Q: The target is a Rieske domain-containing protein from Cytophagales, with this sequence: MKTFTLGQSREQVMALIPDRGIKLVQLGTVKICVSRLGNEFFAFETLCPHQKTPLHQGQVTGLAEVICPLHHFRFDLHTGQVRSGNCAELKVYKNLLCEEGLQIFI

The starting binder is a nanobody: QVQLQESGGGLVQPGGSLRLSCAASGFTFSNENMYWVRQAPEKGLEWVSTIRYDGSITYYKDSVKGRFTVSRDNAKNTLYLQMNSLKPEDAAQYYCAKLLGNYINPDNPYGSRGQGTQVTVSS

Predicted complex (target, then binder):
């Protein structure tokens, strides 16, 4: 398990990841998606399990879901469970918001 | 195509004030969150402030909160930073920036920025 820190402070990472935004973040040699809903952050794999569509092109809902832009499959951002669609679950990563920034565990 | 040009830097005494400006062109300014970042000699790039595309939300590094005010004029495609009560630790090259789409490299998250304007605070 590898740990990465995004940003320099709590407020800076909130400014870097807009509310309901999805950013593609480079962590060492790996890329992930990072999104936010209010004060809560989500880290997940970059490609939709269905047909490998880039999820940073999708949308985050107020119900903590990401919507794949291709077939509008919906995935729970806490668990990766499919809420709408027929495919494998989304890989999600643990994270912790600290005073030093957002820690992401891969 | 994206062009950002900072101005308004200079030499001030501790406790003084400066107002930085950033002229933007080559993109739809009113669609972009804008960032002020700074870099002192032999130090990494340091985030200072962010303002939402519509001006409705502002964020500040803790050490500048209450002293600095970020603002924007979307009709003039201009970003501002009012810096009051300047301290020696505020001395740096100041840049305005925007993100490069939805991609973030943690080592250089502010992919589009200008040439900067120097702020020097003499003690």
């Amino acid at each position: 398990m590898k740990t990465f820190t995004l940003g320099q402070s709590r407020e800076q990472v909130m400014a870097l990841i807009p509310d309901r935004g999805i950013k593609l973040v480079q962590l060492g040699t790996v890329k992930i998606c990072v999104s936010r809903l209010g004060n809560e952050f989500f880290a997940f794999e970059t490609l939709c399990p269905h047909q490998k569509t880039p999820l940073h092109q999708g949308q985050v809902t107020g119900l903590a879901e990401v919507i794949c832009p291709l077939h509008h499959f919906r995935f729970d951002l806490h668990t990766g469970q499919v809420r709408s669609g027929n495919c494998a679950e989304l890989k999600v990563y643990k994270n912790l918001l600290c005073e030093e920034g957002l820690q992401i565990f891969i | 195509q994206v062009q950002l040009q900072e101005s308004g830097g200079g030499l001030v005494q501790p406790g003084g004030s400066l107002r930085l400006s950033c002229a933007a062109s080559g993109f739809t300014f009113s669609n972009e969150n804008m960032y002020w970042v700074r870099q002192a000699p032999e130090k990494g790039l340091e985030w200072v402030s962010t303002i939402r595309y519509d001006g409705s939300i502002t964020y500040y590094k803790d050490s500048v909160k209450g002293r600095f005010t970020v603002s924007r004029d979307n009709a003039k495609n201009t970003l501002y930073l009012q810096m009051n009560s300047l301290k020696p630790e505020d001395a740096a090259q100041y840049y305005c920036a925007k993100l490069l789409g939805n991609y973030i490299n943690p080592d250089n998250p502010y992919g589009s920025r200008g040439q900067g304007t120097q702020v020097t605070v003499s003690s």

How does it sit on the target?

A: All structures and outcomes here are computed, not measured. Numbering runs sequentially along each chain, without an antibody scheme. In the binder's CDR3, N102 and I104 form backbone hydrogen bonds with a target strand at L24 and Q26, while binder L99 and I104 rest against L16 on a target helix. Binder W47, T50 and Y59 cover more of that helix, and binder K65 forms a salt bridge with target E11.

Q: Does the G101L variant show enhanced affinity over the starting design?

A: No, predicted affinity is diminished. G101 in CDR3 hydrogen-bonds through its backbone to target K23. The leucine variant cannot be placed reliably, so it is only an inference that this spot needs glycine's small size or flexibility.

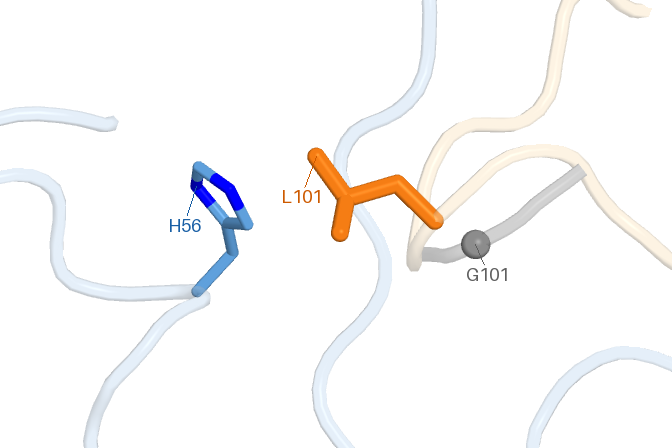
G101L is shown near target H56, with the old side chain gray, the new one orange and target residues blue, as in every close-up. Here and below, any dashes link polar atoms that lie close in one sampled model; the text follows the consensus of the predictions, so the two can differ.

Q: Is L99D expected to keep, gain or lose binding?

A: It is expected to lose binding. L99 in CDR3 lies against target L16, and with aspartate no dependable pose emerges. A charged group is probably a poor partner for that hydrophobic side chain.

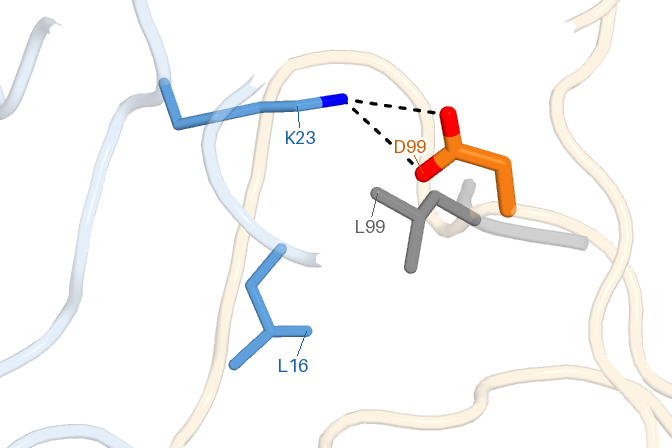
L99D is shown with target L16 and K23.

Q: Would one anticipate L99Y with P106E to bind less well than the running best?

A: Yes, much weaker binding is predicted. Binder L99 touches target L16, and P106, also in CDR3, touches target L6, V25 and Q26. The variant's placement is uncertain, and this trial cannot divide the blame between the edits.

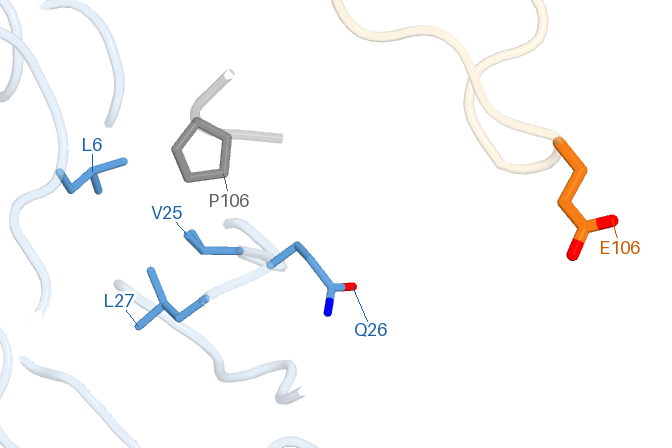
P106E is shown with target L6, V25, Q26 and L27, with the variant laid onto the earlier pose.

Q: Does T58D with Y59F help or hurt?

A: It hurts badly in the prediction. In CDR2, T58 only grazes target E11, while Y59 covers target E11, M14 and A15. The variant has no reliable pose. An acid near the target glutamate or the missing tyrosine hydroxyl could each be responsible.

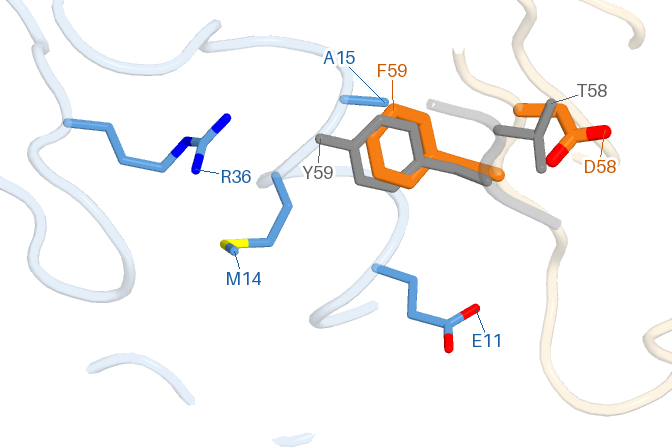
T58D and Y59F are shown with target E11, M14, A15 and R36.

Q: Does P109I push affinity up or down?

A: Up, by prediction, and it joins the running best. Proline at this CDR3 position hardly reaches target L16, whereas isoleucine packs against it, plausibly burying more hydrophobic surface.

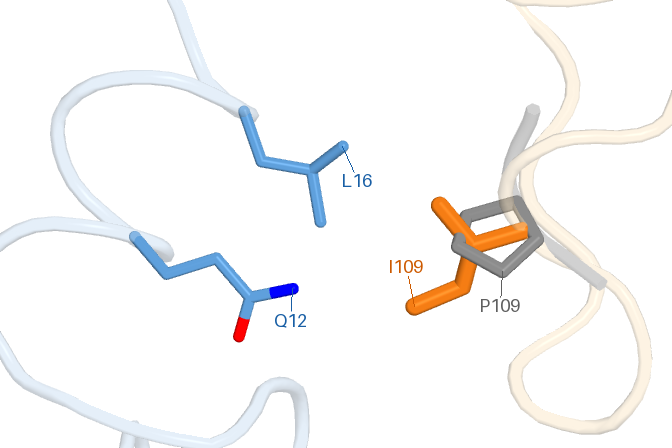
P109I is shown with target Q12 and L16.

Q: Does G101D with N102Q enhance affinity over the running best?

A: No, predicted affinity is greatly diminished. In the running best, G101 just brushes target K23, while N102 hydrogen-bonds to that lysine and pairs with the backbone of target L24. An acid near lysine may look attractive, but the variant finds no convincing pose, and neither edit can be singled out.

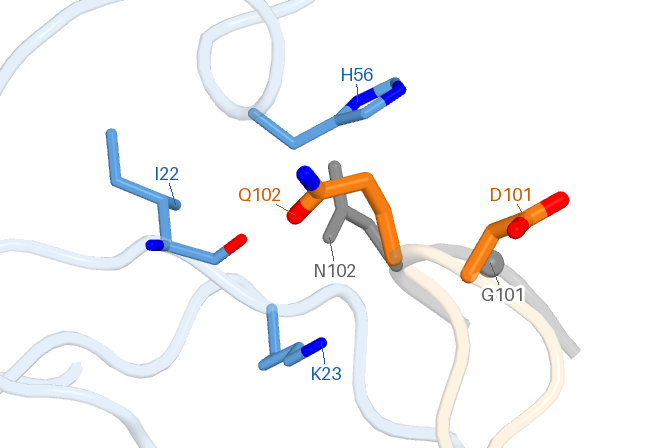
G101D and N102Q are shown with target I22, K23 and H56.

Q: Is I104V likely to keep, gain or lose binding?

A: It is predicted to lose binding. Valine retains isoleucine's packing against target L16, K23 and V25 and its backbone bonds to target L24 and Q26, so the contacts do not explain the loss. Being a carbon smaller, it may fill the space less snugly.

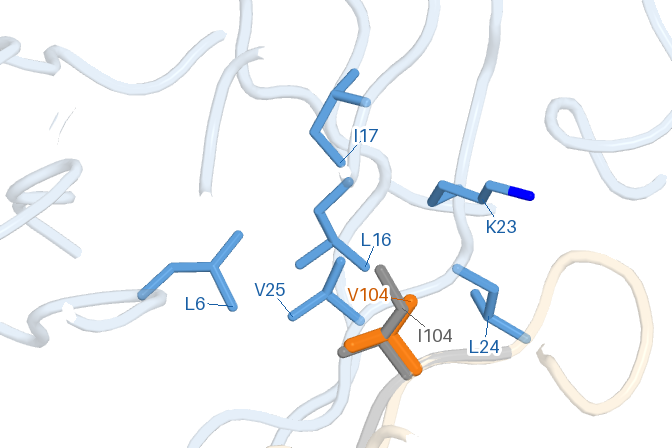
I104V is shown with target L6, L16, I17, K23, L24 and V25.

Q: Would one anticipate weaker binding from P106E alone?

A: No, better binding is predicted, and the edit is carried forward. Proline touches target V25 and Q26 but has no backbone NH to donate. Glutamate makes a backbone hydrogen bond with target Q26 and lies against target L6 and L27, although binder Y103 loses contact with target K31. The longer strand pairing probably explains the gain. It also casts suspicion on L99Y in the earlier pair, though that variant lacks I109.

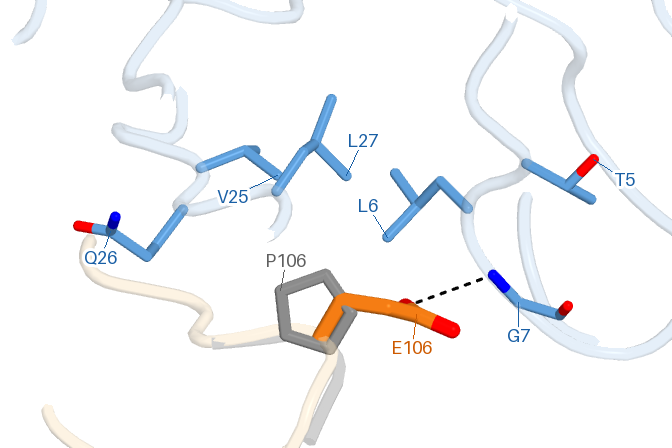
P106E is shown with target T5, L6, G7, V25, Q26 and L27.

Q: Does E106H with G111A help or hurt?

A: It is predicted to help, and both edits enter the running best. Histidine keeps the backbone bond to target Q26 and the contact with target L27, and trades packing against target L6 for a hydrogen bond to the backbone of target T5. CDR3 position 111 has no lasting target contact before or after, but alanine could affect the loop's shape, so the credit belongs to the pair.

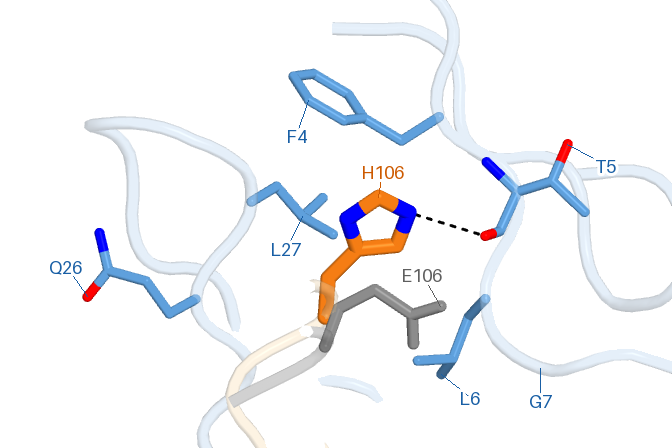
E106H is shown with target F4, T5, L6, G7, Q26 and L27.

Q: Does Y59L move affinity up or down?

A: Sharply down, as modelled. Leucine still meets target E11 and A15 but misses target M14. Elsewhere, binder I104 loses target L16 while binder H106 picks up target F4. Tyrosine's broad ring seems to span the helix better, and may help seat the whole binder.

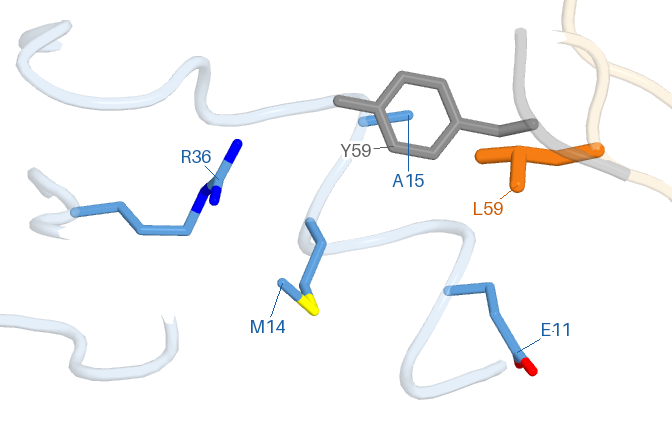
Y59L is shown with target E11, M14, A15 and R36.

Q: Does Y35L with Y103L show enhanced affinity?

A: No, computed affinity is much diminished. Y35 in CDR1 rests against target L16, and Y103 in CDR3 against target L24 and Q26. The double variant has no trustworthy pose. Leucine may cover too little surface, but which replacement matters is unresolved.

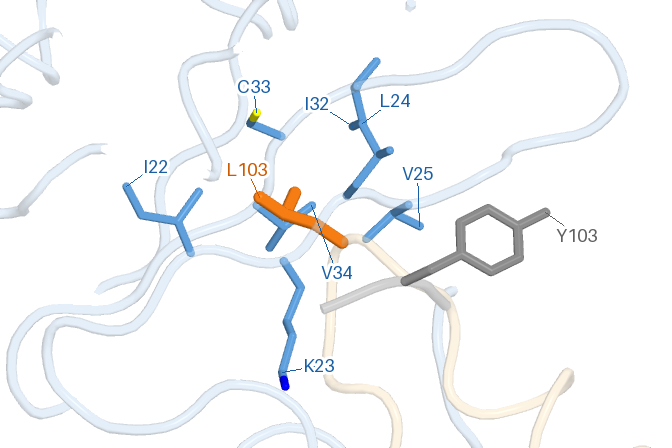
Y103L is shown with target I22 to V25 and I32 to V34, with the variant laid onto the earlier pose.

Q: Should I104P keep, gain or lose binding?

A: It is expected to lose a great deal. I104 packs against target L16 and K23 and pairs with the backbone of target L24 and Q26. The variant cannot be confidently placed, plausibly because proline removes both the NH needed for pairing and the side chain's reach.

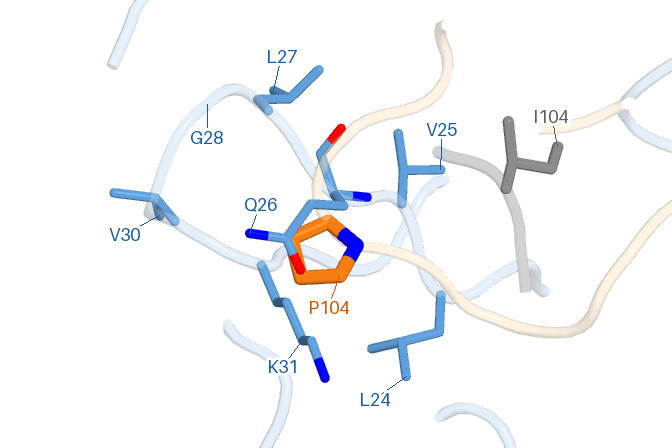
I104P is shown with target L24 to G28, V30 and K31, with the variant laid onto the earlier pose.

Q: Would one anticipate N33R to bind less well?

A: Yes, far weaker binding is predicted. N33 in CDR1 only skims target P18, and with arginine no clear pose emerges. Its bulk, or its positive charge near binder R52, might be the trouble, but the contacts do not say.

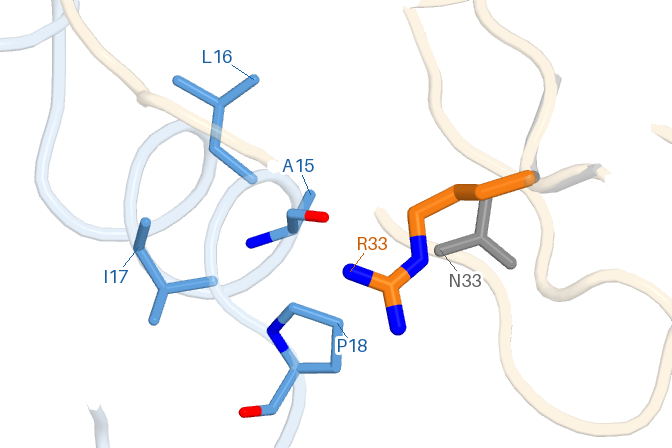
N33R is shown with target A15, L16, I17 and P18, with the variant laid onto the earlier pose.

Q: Does H106P help or hurt?

A: It hurts predicted binding. Proline touches target Q26 but gives up the hydrogen bonds to the target backbone at T5 and Q26, along with packing against target L27. Binder Y103 gains a hydrogen bond to target Q26 and contact with target K31, while binder N105 slips off target Q26. Since A111 stays in place, this trial shows histidine itself is favored over proline.

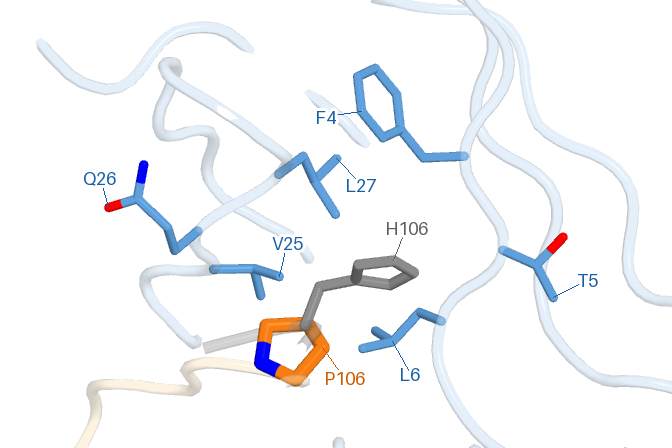
H106P is shown with target F4, T5, L6, V25, Q26 and L27.

Q: Does I109P with Y110F push affinity up or down?

A: Far down, in the prediction. Binder position 109 loses its hold on target L16. Binder F110 touches that leucine but, lacking a hydroxyl, drops tyrosine's hydrogen bond to target Q12. Undoing the earlier P109I gain probably contributes, and the cost of Y110F alone is unknown.

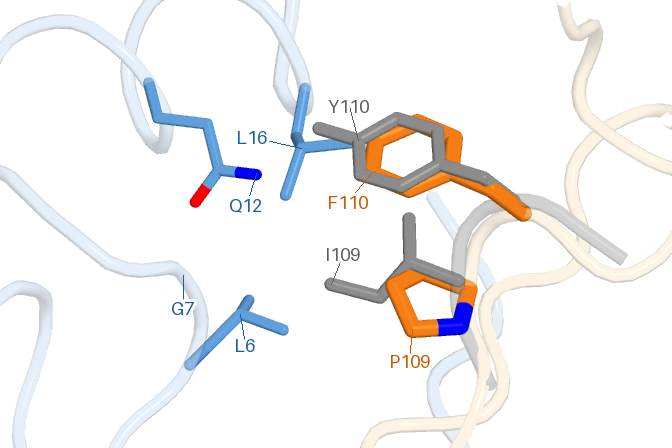
I109P and Y110F are shown with target L6, G7, Q12 and L16.

Q: Does N102M enhance affinity over the running best?

A: No, modelled affinity falls steeply. Asparagine bonds to target K23 and the backbone of target L24, whereas methionine makes no consistent contact. The binder shifts, and its I104 loses target L16. The short polar side chain appears to anchor this end of the paired strand.

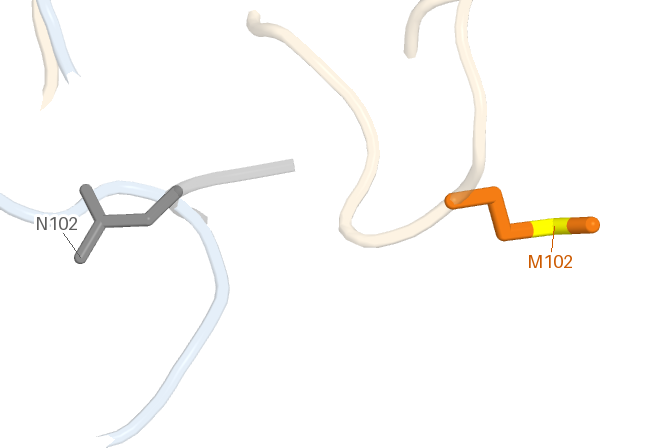
N102M is shown with the old binder laid onto the new pose, with no target residue close enough to draw.

Q: Is Y59I expected to keep, gain or lose binding?

A: A large loss is expected. Of tyrosine's target partners E11, M14 and A15, isoleucine retains only E11. As with leucine, binder I104 loses target L16 and binder H106 gains target F4, suggesting that hydrophobicity alone cannot replace the tyrosine.

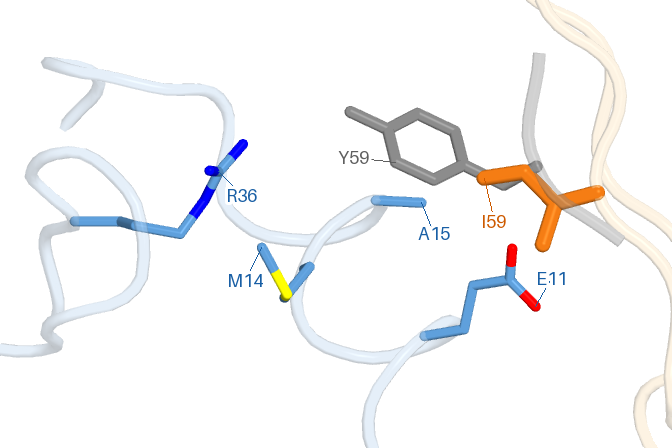
Y59I is shown with target E11, M14, A15 and R36.

Q: Would one anticipate weaker binding from N33D?

A: No, better binding is predicted, and the edit is kept. Aspartate, like asparagine, scarcely meets target P18. However, R52 in the binder's CDR2 now hydrogen-bonds to the backbone of target M14 and A15 and rests against target P18, while binder G101 loses its backbone bond to target K23. The negative charge may steer R52 into place, which would also fit the poor result for N33R.

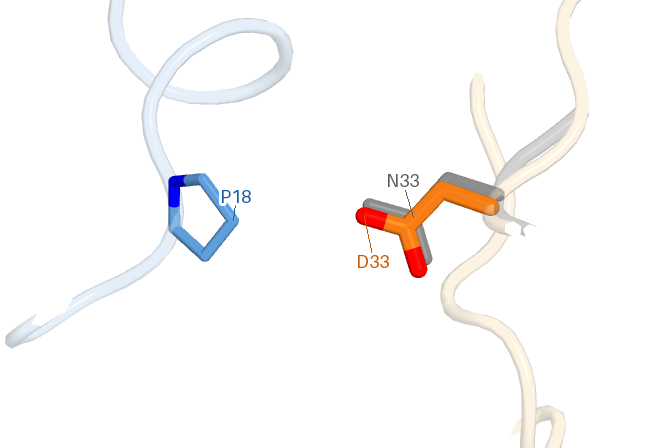
N33D is shown with target P18.

Q: Which design is best overall?

A: The one carrying N33D, P106H, P109I and G111A. It is predicted to bind far better than the start, with a confidently modelled interface. Its sequence is: QVQLQESGGGLVQPGGSLRLSCAASGFTFSNEDMYWVRQAPEKGLEWVSTIRYDGSITYYKDSVKGRFTVSRDNAKNTLYLQMNSLKPEDAAQYYCAKLLGNYINHDNIYASRGQGTQVTVSS

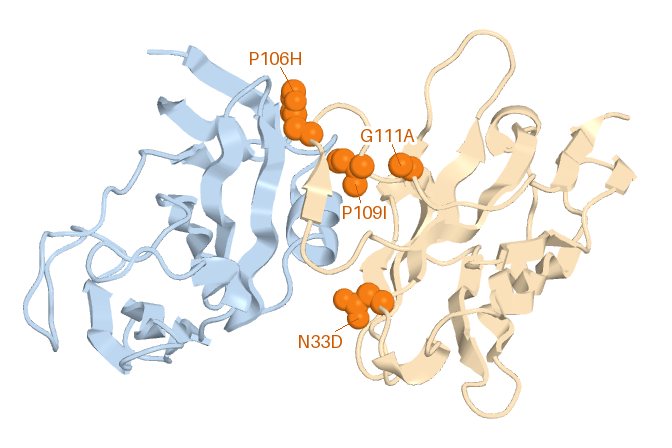
The whole final complex is shown with the target pale blue, the binder pale orange and the side chains that differ from the start as orange spheres.

Q: What does this target want from a binder?

A: The predictions favor a CDR3 that pairs with the target backbone at L24 and Q26. That means a short polar asparagine at binder position 102, isoleucine at 104, and a residue with a backbone NH at 106, where histidine also reaches target T5. They favor hydrophobic cover for target L16, supplied by binder Y35, L99, I104 and I109.

Along the target helix, they favor tyrosine at binder position 59, which in the final design also hydrogen-bonds to target R36, and aspartate at 33, apparently to support binder R52. Binder W47 and K65 also hold the helix in the model, though no trial varies them.

The predictions disfavor proline at binder positions 104, 106 and 109, aspartate at 99, leucine at 101, methionine at 102, valine at 104, arginine at 33 and aliphatic replacements at 59. They also lean toward keeping binder Y35, Y103 and Y110, although that evidence comes only from paired edits.